# Tuning a nanobody against a plasmid stabilization protein

The target is a plasmid stabilization protein from Bacteroidota. Its binding site is mostly helical, mixing aromatic and aliphatic side chains with acidic ones.

Target sequence: MGKKIIWSSNALEQLEDIHFYILFESKSIQVADKVVDKIFDSTEILKSKPEIYKLDPKKDNNDGSFRVYFVYDYMISYRITPENIQILRIRHTSRKPKNF

Starting nanobody: EVQLVESGGGVVQPGGSLRLSCAASGFTSSIFEMYWYRQAAGIERELIASILRSGDTKYVDSVKGRFTISRDNSENTMYLQMNSLRAEDTGLYYCAALELYFEGYLGAIRNYWGQGTLVTVSS

In silico complex, binder last:
């Protein structure tokens, strides 16, 4: 039994925006769905190996719980708590950062 | 039981207008997106417009300025206002909805499609 995955409202909104963007750029629901499914599937390993990915280098006062990884061109930020894995943000990596 | 039911199709002259509706029922989770596809005879379905639950919209170039998508979240109904219709707009119009589904901690997406409503633009 591993930790539960909890999605923040911010991360869910970003996932919606990602699907919306890809749908119109590719004109394919199959392509947009595949990206979202890949992002969902990527969180599975975190349930059993929450510390598998590197620390978030841009998180001030990081106690080792804030971590990041990549799926395609998207950076997924998450936090480890005693019971849960919290998905905090999903951002496109090829754009210059505007907020962190 | 999830259902999407389109209505409002019909026969119209070039330059005319139609308003399509899509009534969604039976959803128990959040609907991320609702969108319209169309399919002319012998052609694959093409995306024409989409709307997020926030109200943000996108359109393909062939319909920009002529079509307006909207949604009423309190009624779970999406609309497509089609103006300045052209012969190439003829086709079967499908509504679709994307639901983000969680069963416990497992996330997945689900897409639902209506049966379509026929739009014929003829001189």
């Amino acid at each position: 039994m591993g930790k539960k995955i909890i999605w923040s409202s911010n991360a869910l909104e970003q996932l919606e925006d990602i699907h919306f963007y890809i749908l119109f750029e590719s004109k394919s629901i199959q392509v947009a769905d595949k990206v979202v499914d890949k992002i969902f599937d990527s969180t599975e390993i975190l349930k059993s190996k929450p510390e598998i990915y590197k620390l978030d280098p841009k998180k001030d006062n990081n106690d080792g719980s804030f971590r990041v990884y990549f799926v395609y061109d998207y950076m997924i930020s998450y936090r480890i708590t005693p019971e849960n894995i919290q998905i905090l943000r999903i951002r496109h990596t090829s754009r210059k950062p505007k907020n962190f | 039981e999830v259902q999407l039911v389109e209505s409002g199709g019909g026969v119209v002259q070039p330059g005319g207008s139609l308003r399509l509706s899509c009534a969604a029922s039976g959803f128990t989770s959040s609907i991320f997106e609702m969108y319209w596809y169309r399919q002319a005879a012998g052609i694959e379905r093409e995306l024409i417009a989409s709307i997020l639950r926030s109200g943000d919209t996108k359109y393909v170039d062939s319909v920009k300025g002529r079509f307006t998508i909207s949604r009423d979240n309190s009624e779970n109904t999406m609309y497509l206002q089609m103006n300045s219709l052209r012969a190439e707009d003829t086709g079967l119009y499908y509504c679709a909805a994307l639901e983000l589904y969680f069963e416990g901690y497992l996330g997945a997406i689900r897409n639902y499609w209506g049966q379509g409503t026929l739009v014929t633009v003829s001189s």

All structures are computed, and each verdict on binding is a prediction from a modelled interface, not a measurement. Numbering is sequential along each chain, with no antibody scheme applied. Every round alters the incumbent, the best binder so far; CDR1, CDR2 and CDR3 are its binding loops.

## Round 1

Q: Ala108 in CDR3 only grazes target Phe40. What does Ala108Lys do?

A: It is predicted to stabilize the complex and is kept. Lysine also just grazes Phe40, while binder Leu106 now meets target Glu44 and binder Asp56 nears the like-charged target Asp17. A positive charge may suit this acidic surface from a distance.

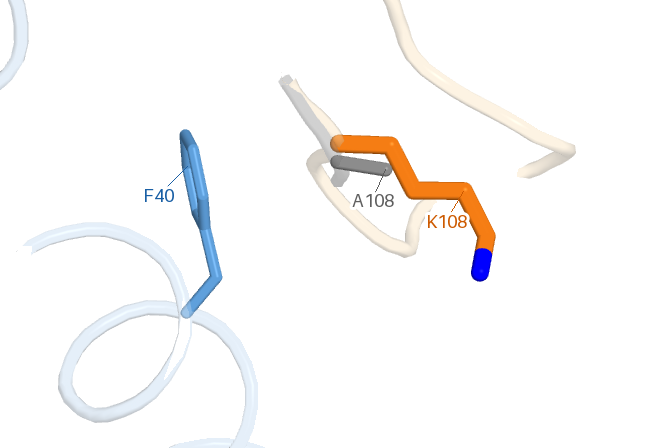
Ala108Lys beside target Phe40, with the old side chain gray, the new one orange and target residues blue. Here and below, any dashes link polar atoms that lie close in one sampled model; the text goes by what most predictions agree on, which may be fewer bonds.

## Round 2

Q: Tyr35 in CDR1 rests against target Leu23 and Ile29. How does Tyr35Arg fare?

A: The modelled interface improves, giving a new incumbent. Arginine keeps both partners, and binder Glu33 stops packing against target Phe20. These contacts do not explain the gain.

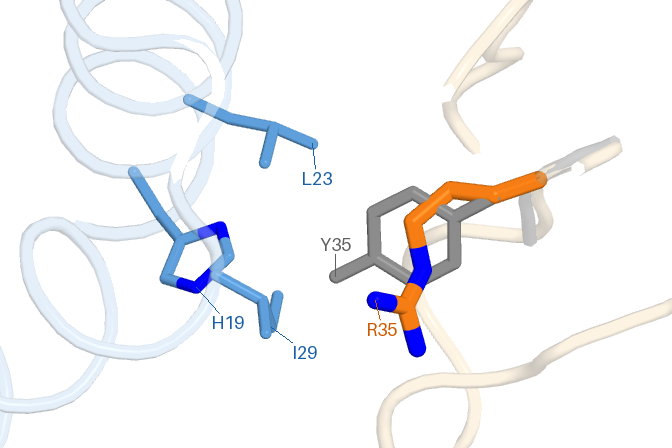
Tyr35Arg with target His19, Leu23 and Ile29.

## Round 3

Q: Lys58 in CDR2 lies against target Phe20 and Phe24. What follows from Lys58Leu?

A: The predicted effect is strongly negative, so lysine stays. Leucine touches both rings, but binder Leu106 loses target Glu44. A branched side chain may fit here less well than lysine's long, flexible one.

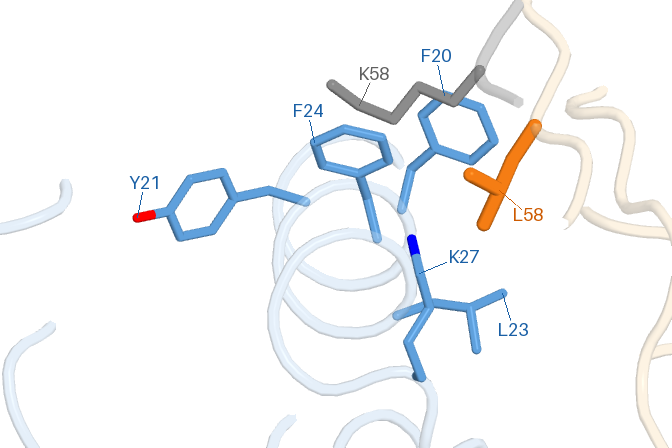
Lys58Leu near target Phe20, Phe24 and Lys27.

## Round 4

Q: Leu52 in CDR2 contacts target Phe20. Does Leu52Ile matter?

A: The predicted effect is about neutral, and the incumbent stands. Isoleucine preserves the contact, although binder Phe32 loses target His19 and binder Phe102 loses target Phe40. Either hydrophobic isomer seems adequate.

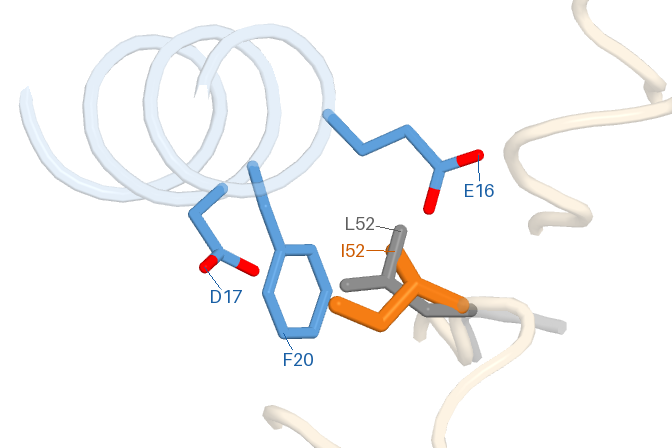
Leu52Ile with target Glu16, Asp17 and Phe20.

## Round 5

Q: Ile109 in CDR3 sits against target Asp33, Val36 and Asp37. What happens with Ile109Gly?

A: The modelled interface deteriorates sharply, and isoleucine remains. Glycine scarcely reaches Asp37. Binder Leu52 gains target Glu16, but binder Tyr105 and Leu106 lose target Lys4 and Glu44, respectively. Removing the side chain probably leaves a gap and loosens the loop.

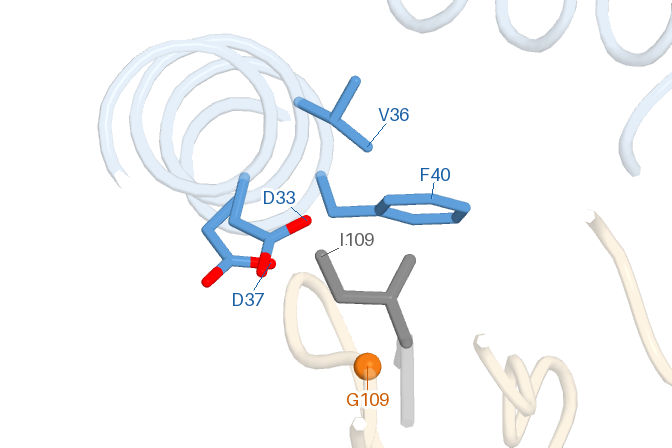
Ile109Gly facing target Asp33, Val36 and Asp37.

## Round 6

Q: Asn111 in CDR3 hydrogen-bonds to target Asp33. How does Asn111Thr compare?

A: It is predicted to destabilize the complex greatly and is dropped. The variant cannot be placed reliably, so its contacts are unknown. Threonine may be too short to replace the amide's hydrogen bond.

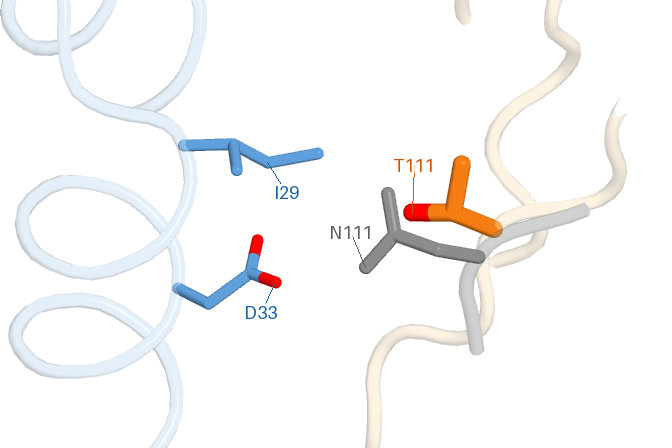
Asn111Thr with target Ile29 and Asp33.

## Round 7

Q: Tyr59 in CDR2 brushes target Phe24; in CDR3, Tyr105 lies against target Lys4 and Ile6, and Lys108 grazes target Phe40. What do Tyr59Trp, Tyr105Lys and Lys108Leu do together?

A: Their predicted effect is strongly negative, and none is kept. Trp59 still only brushes Phe24, Lys105 retains Lys4, and Leu108 has no lasting contact. Binder Leu106 also loses target Glu44. Moving positive charge toward a target lysine could be unfavorable, but no single substitution can be blamed.

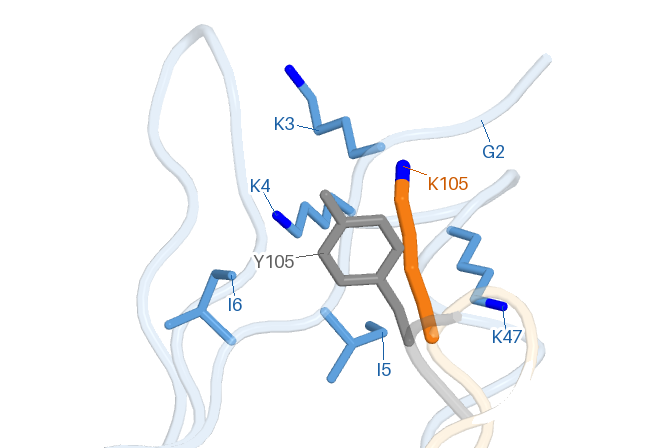
Tyr105Lys near target Lys4, Ile6 and Lys47.

## Round 8

Q: Binder Glu33 in CDR1 hydrogen-bonds to target His19. What comes of Glu33Met?

A: The modelled interface deteriorates, so the incumbent holds. Methionine lies against target His19, Phe20 and Leu23, but this packing apparently does not repay the lost hydrogen bond.

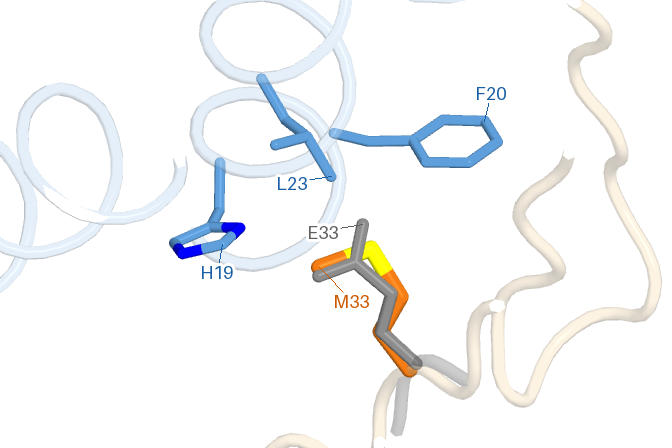
Glu33Met with target His19, Phe20 and Leu23.

## Round 9

Q: Binder Tyr105 contacts target Lys4 and Ile6. What is the effect of Tyr105Gly?

A: The modelled interface is essentially as good as before, and the incumbent is retained. Glycine only skims target Ile5 and Lys47, and binder Leu106 loses target Glu44. The ring seems to contribute little overall.

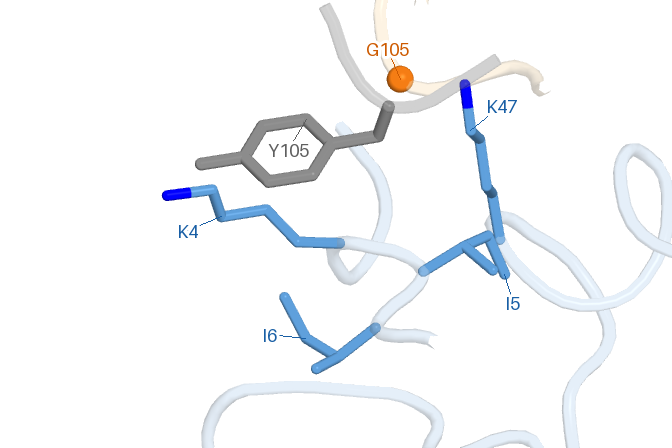
Tyr105Gly beside target Lys4, Ile5, Ile6 and Lys47.

## Round 10

Q: Binder Arg35 leans on target Leu23 and Ile29. How does Arg35Lys fare?

A: It is predicted to destabilize the complex, so arginine stays. Lysine hardly reaches either partner, and binder Ile109 loses target Asp37. Since the charge is unchanged, arginine's reach and broad tip probably matter.

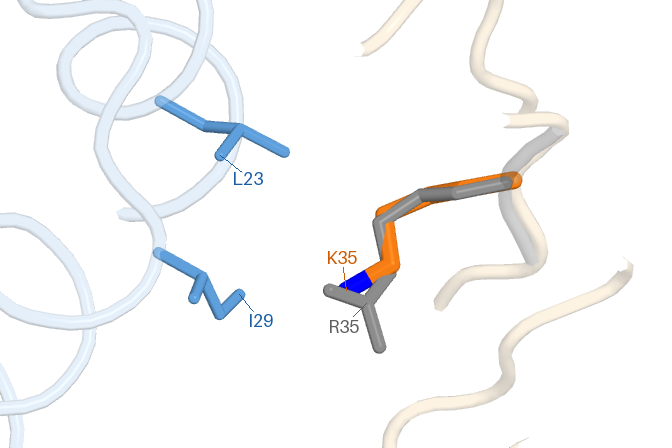
Arg35Lys with target Leu23 and Ile29.

## Round 11

Q: In CDR3, Leu106 contacts target Glu44, while Gly107 and Lys108 graze target Phe40. What results from Leu106Lys, Gly107Met and Lys108Tyr?

A: The modelled interface deteriorates severely, and the set is discarded. Lys106 forms a salt bridge with target Asp41, Met107 meets Phe40, and Tyr108 finds no steady partner. Binder Leu98 takes over target Ile29 from Arg35, while binder Leu100 and Phe102 lose target Phe40 and Trp7, respectively. Together, the substitutions may disturb the loop's hydrophobic packing.

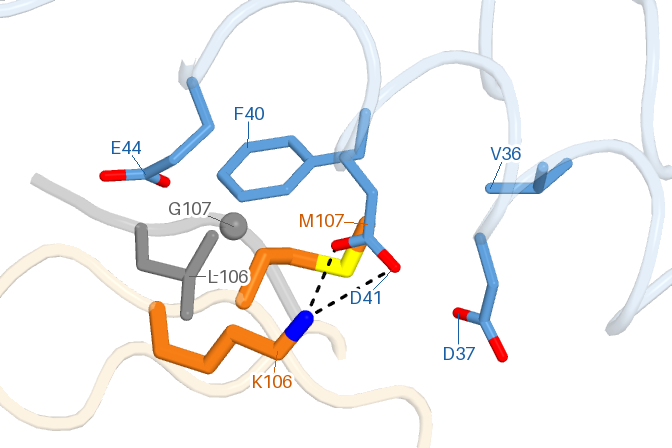
Leu106Lys and Gly107Met near target Phe40, Asp41 and Glu44.

## Round 12

Q: Binder Lys108 makes glancing contact with target Phe40. What does Lys108Gln do?

A: The predicted effect is strongly negative, and lysine remains. Glutamine touches Phe40 just as lightly, while binder Phe32 loses target His19. Together with round 1, this suggests that the positive charge matters even without a salt bridge.

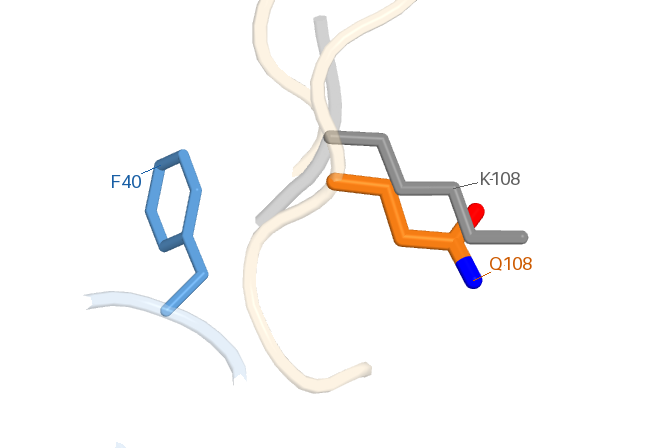
Lys108Gln beside target Phe40.

## Round 13

Q: Binder Leu106 rests against target Glu44. What happens with Leu106Lys alone?

A: Predicted stability hardly changes, so the incumbent stands. Lysine keeps Glu44 and adds a salt bridge to target Asp41, perhaps offset by the cost of shedding water. The loss in round 11 therefore probably involves the other substitutions.

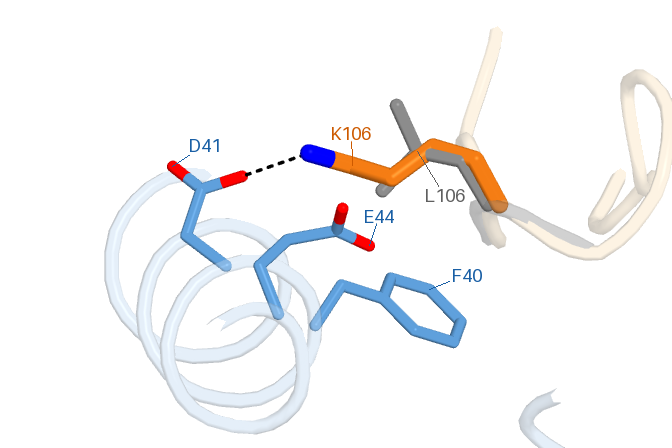
Leu106Lys with target Phe40, Asp41 and Glu44.

## Round 14

Q: Binder Glu33 hydrogen-bonds to target His19, Leu98 in CDR3 lies against the same histidine, and binder Tyr105 contacts target Lys4 and Ile6. How do Glu33Gln, Leu98Glu and Tyr105Gly fare together?

A: They are predicted to stabilize the complex, and all enter the incumbent. Gln33 and Glu98 both hydrogen-bond to His19, although Glu98 sits near the like-charged target Asp33. Gly105 skims target Ile5 and Lys47. Tyr105Gly was neutral alone, so the polar pair may be responsible, but their contributions cannot be separated.

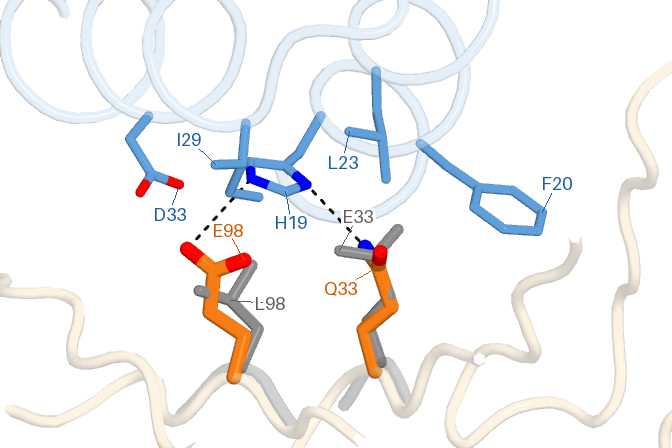
Leu98Glu and Glu33Gln near target His19, Ile29 and Asp33.

## Round 15

Q: Phe32 in CDR1 contacts target Glu16 and His19; in CDR3, Gly107 grazes target Phe40 and Ile109 meets target Asp33 and Val36. What follows from Phe32Ala, Gly107Pro and Ile109Leu?

A: The predicted effect is strongly negative, and none carries forward. Ala32 keeps only Glu16, Pro107 presses on target Trp7 and Phe40, and Leu109 adds Phe40. Binder Phe102 loses target Trp7, Leu12 and Phe40. Displacement of that ring is a plausible cause, though no substitution is tested alone.

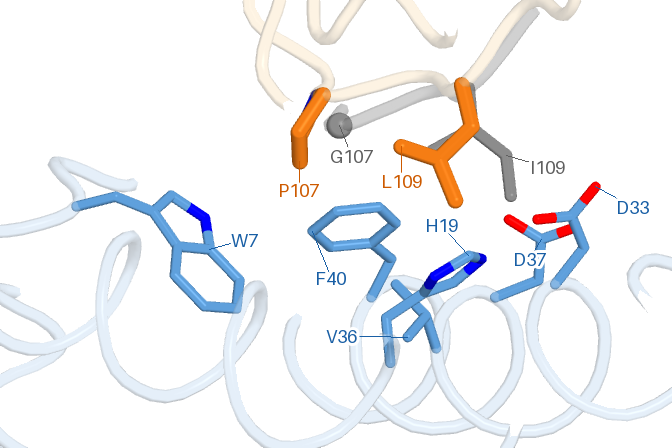
Ile109Leu and Gly107Pro with target Trp7, Val36 and Phe40.

## Round 16

Q: Leu100 in CDR3 spans target Glu16 and Phe40. How does Leu100Val compare?

A: The modelled interface deteriorates, so leucine stays. Valine retains only Phe40, and binder Val60 loses target Lys27. The shorter side chain probably cannot bridge the two helices.

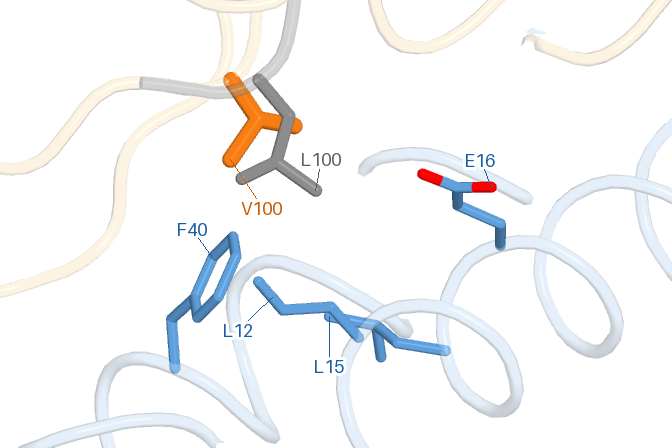
Leu100Val near target Leu12, Glu16 and Phe40.

## Round 17

Q: Ser50 in CDR2 sits against target Phe20 and Phe24. What does Ser50Thr do?

A: It is predicted to destabilize the complex and is set aside. Threonine keeps Phe20, which binder Asp56 now also touches, but loses Phe24. The extra methyl group may fit poorly beside these rings.

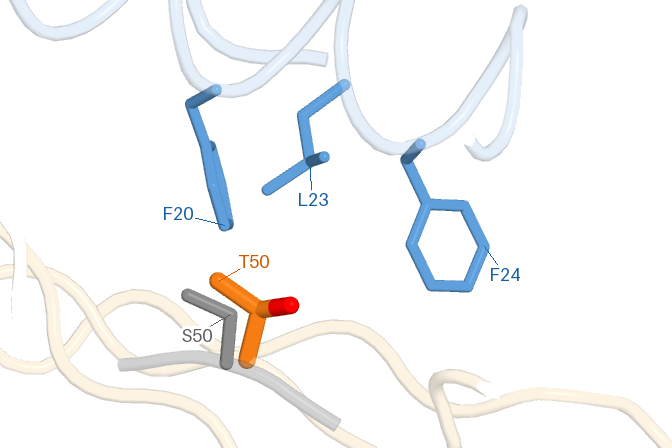
Ser50Thr with target Phe20, Leu23 and Phe24.

## What the target wants

The best design is the incumbent from round 14, carrying Glu33Gln, Tyr35Arg, Leu98Glu, Tyr105Gly and Ala108Lys. Its interface is modelled with confidence and is predicted to be far better than the starting one.

Final sequence: EVQLVESGGGVVQPGGSLRLSCAASGFTSSIFQMRWYRQAAGIERELIASILRSGDTKYVDSVKGRFTISRDNSENTMYLQMNSLRAEDTGLYYCAAEELYFEGGLGKIRNYWGQGTLVTVSS

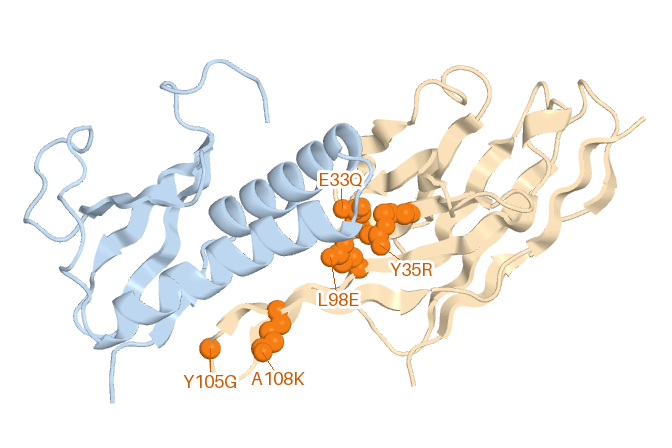
The final complex, with the target pale blue, the binder pale orange and side chains that differ from the start as orange spheres.

The predictions favor hydrophobic CDR3 side chains, with Leu100 and Phe102 around target Phe40 and Ile109 against target Val36. They also favor hydrogen-bonding partners: binder Gln33 and Glu98 for target His19, and binder Asn111 for target Asp33. Long, positive side chains do best at binder positions 35, 58 and 108, with arginine preferred at 35, while small Ser50 suits target Phe20 and Phe24.

Binder positions 52, 105 and 106 tolerate the single substitutions tried. The predictions argue against shortening binder residues 100 or 109, neutralizing 108, or giving up the hydrogen bonds at 33 and 111. Added hydrophobic contact or a new salt bridge does not by itself ensure a better modelled interface.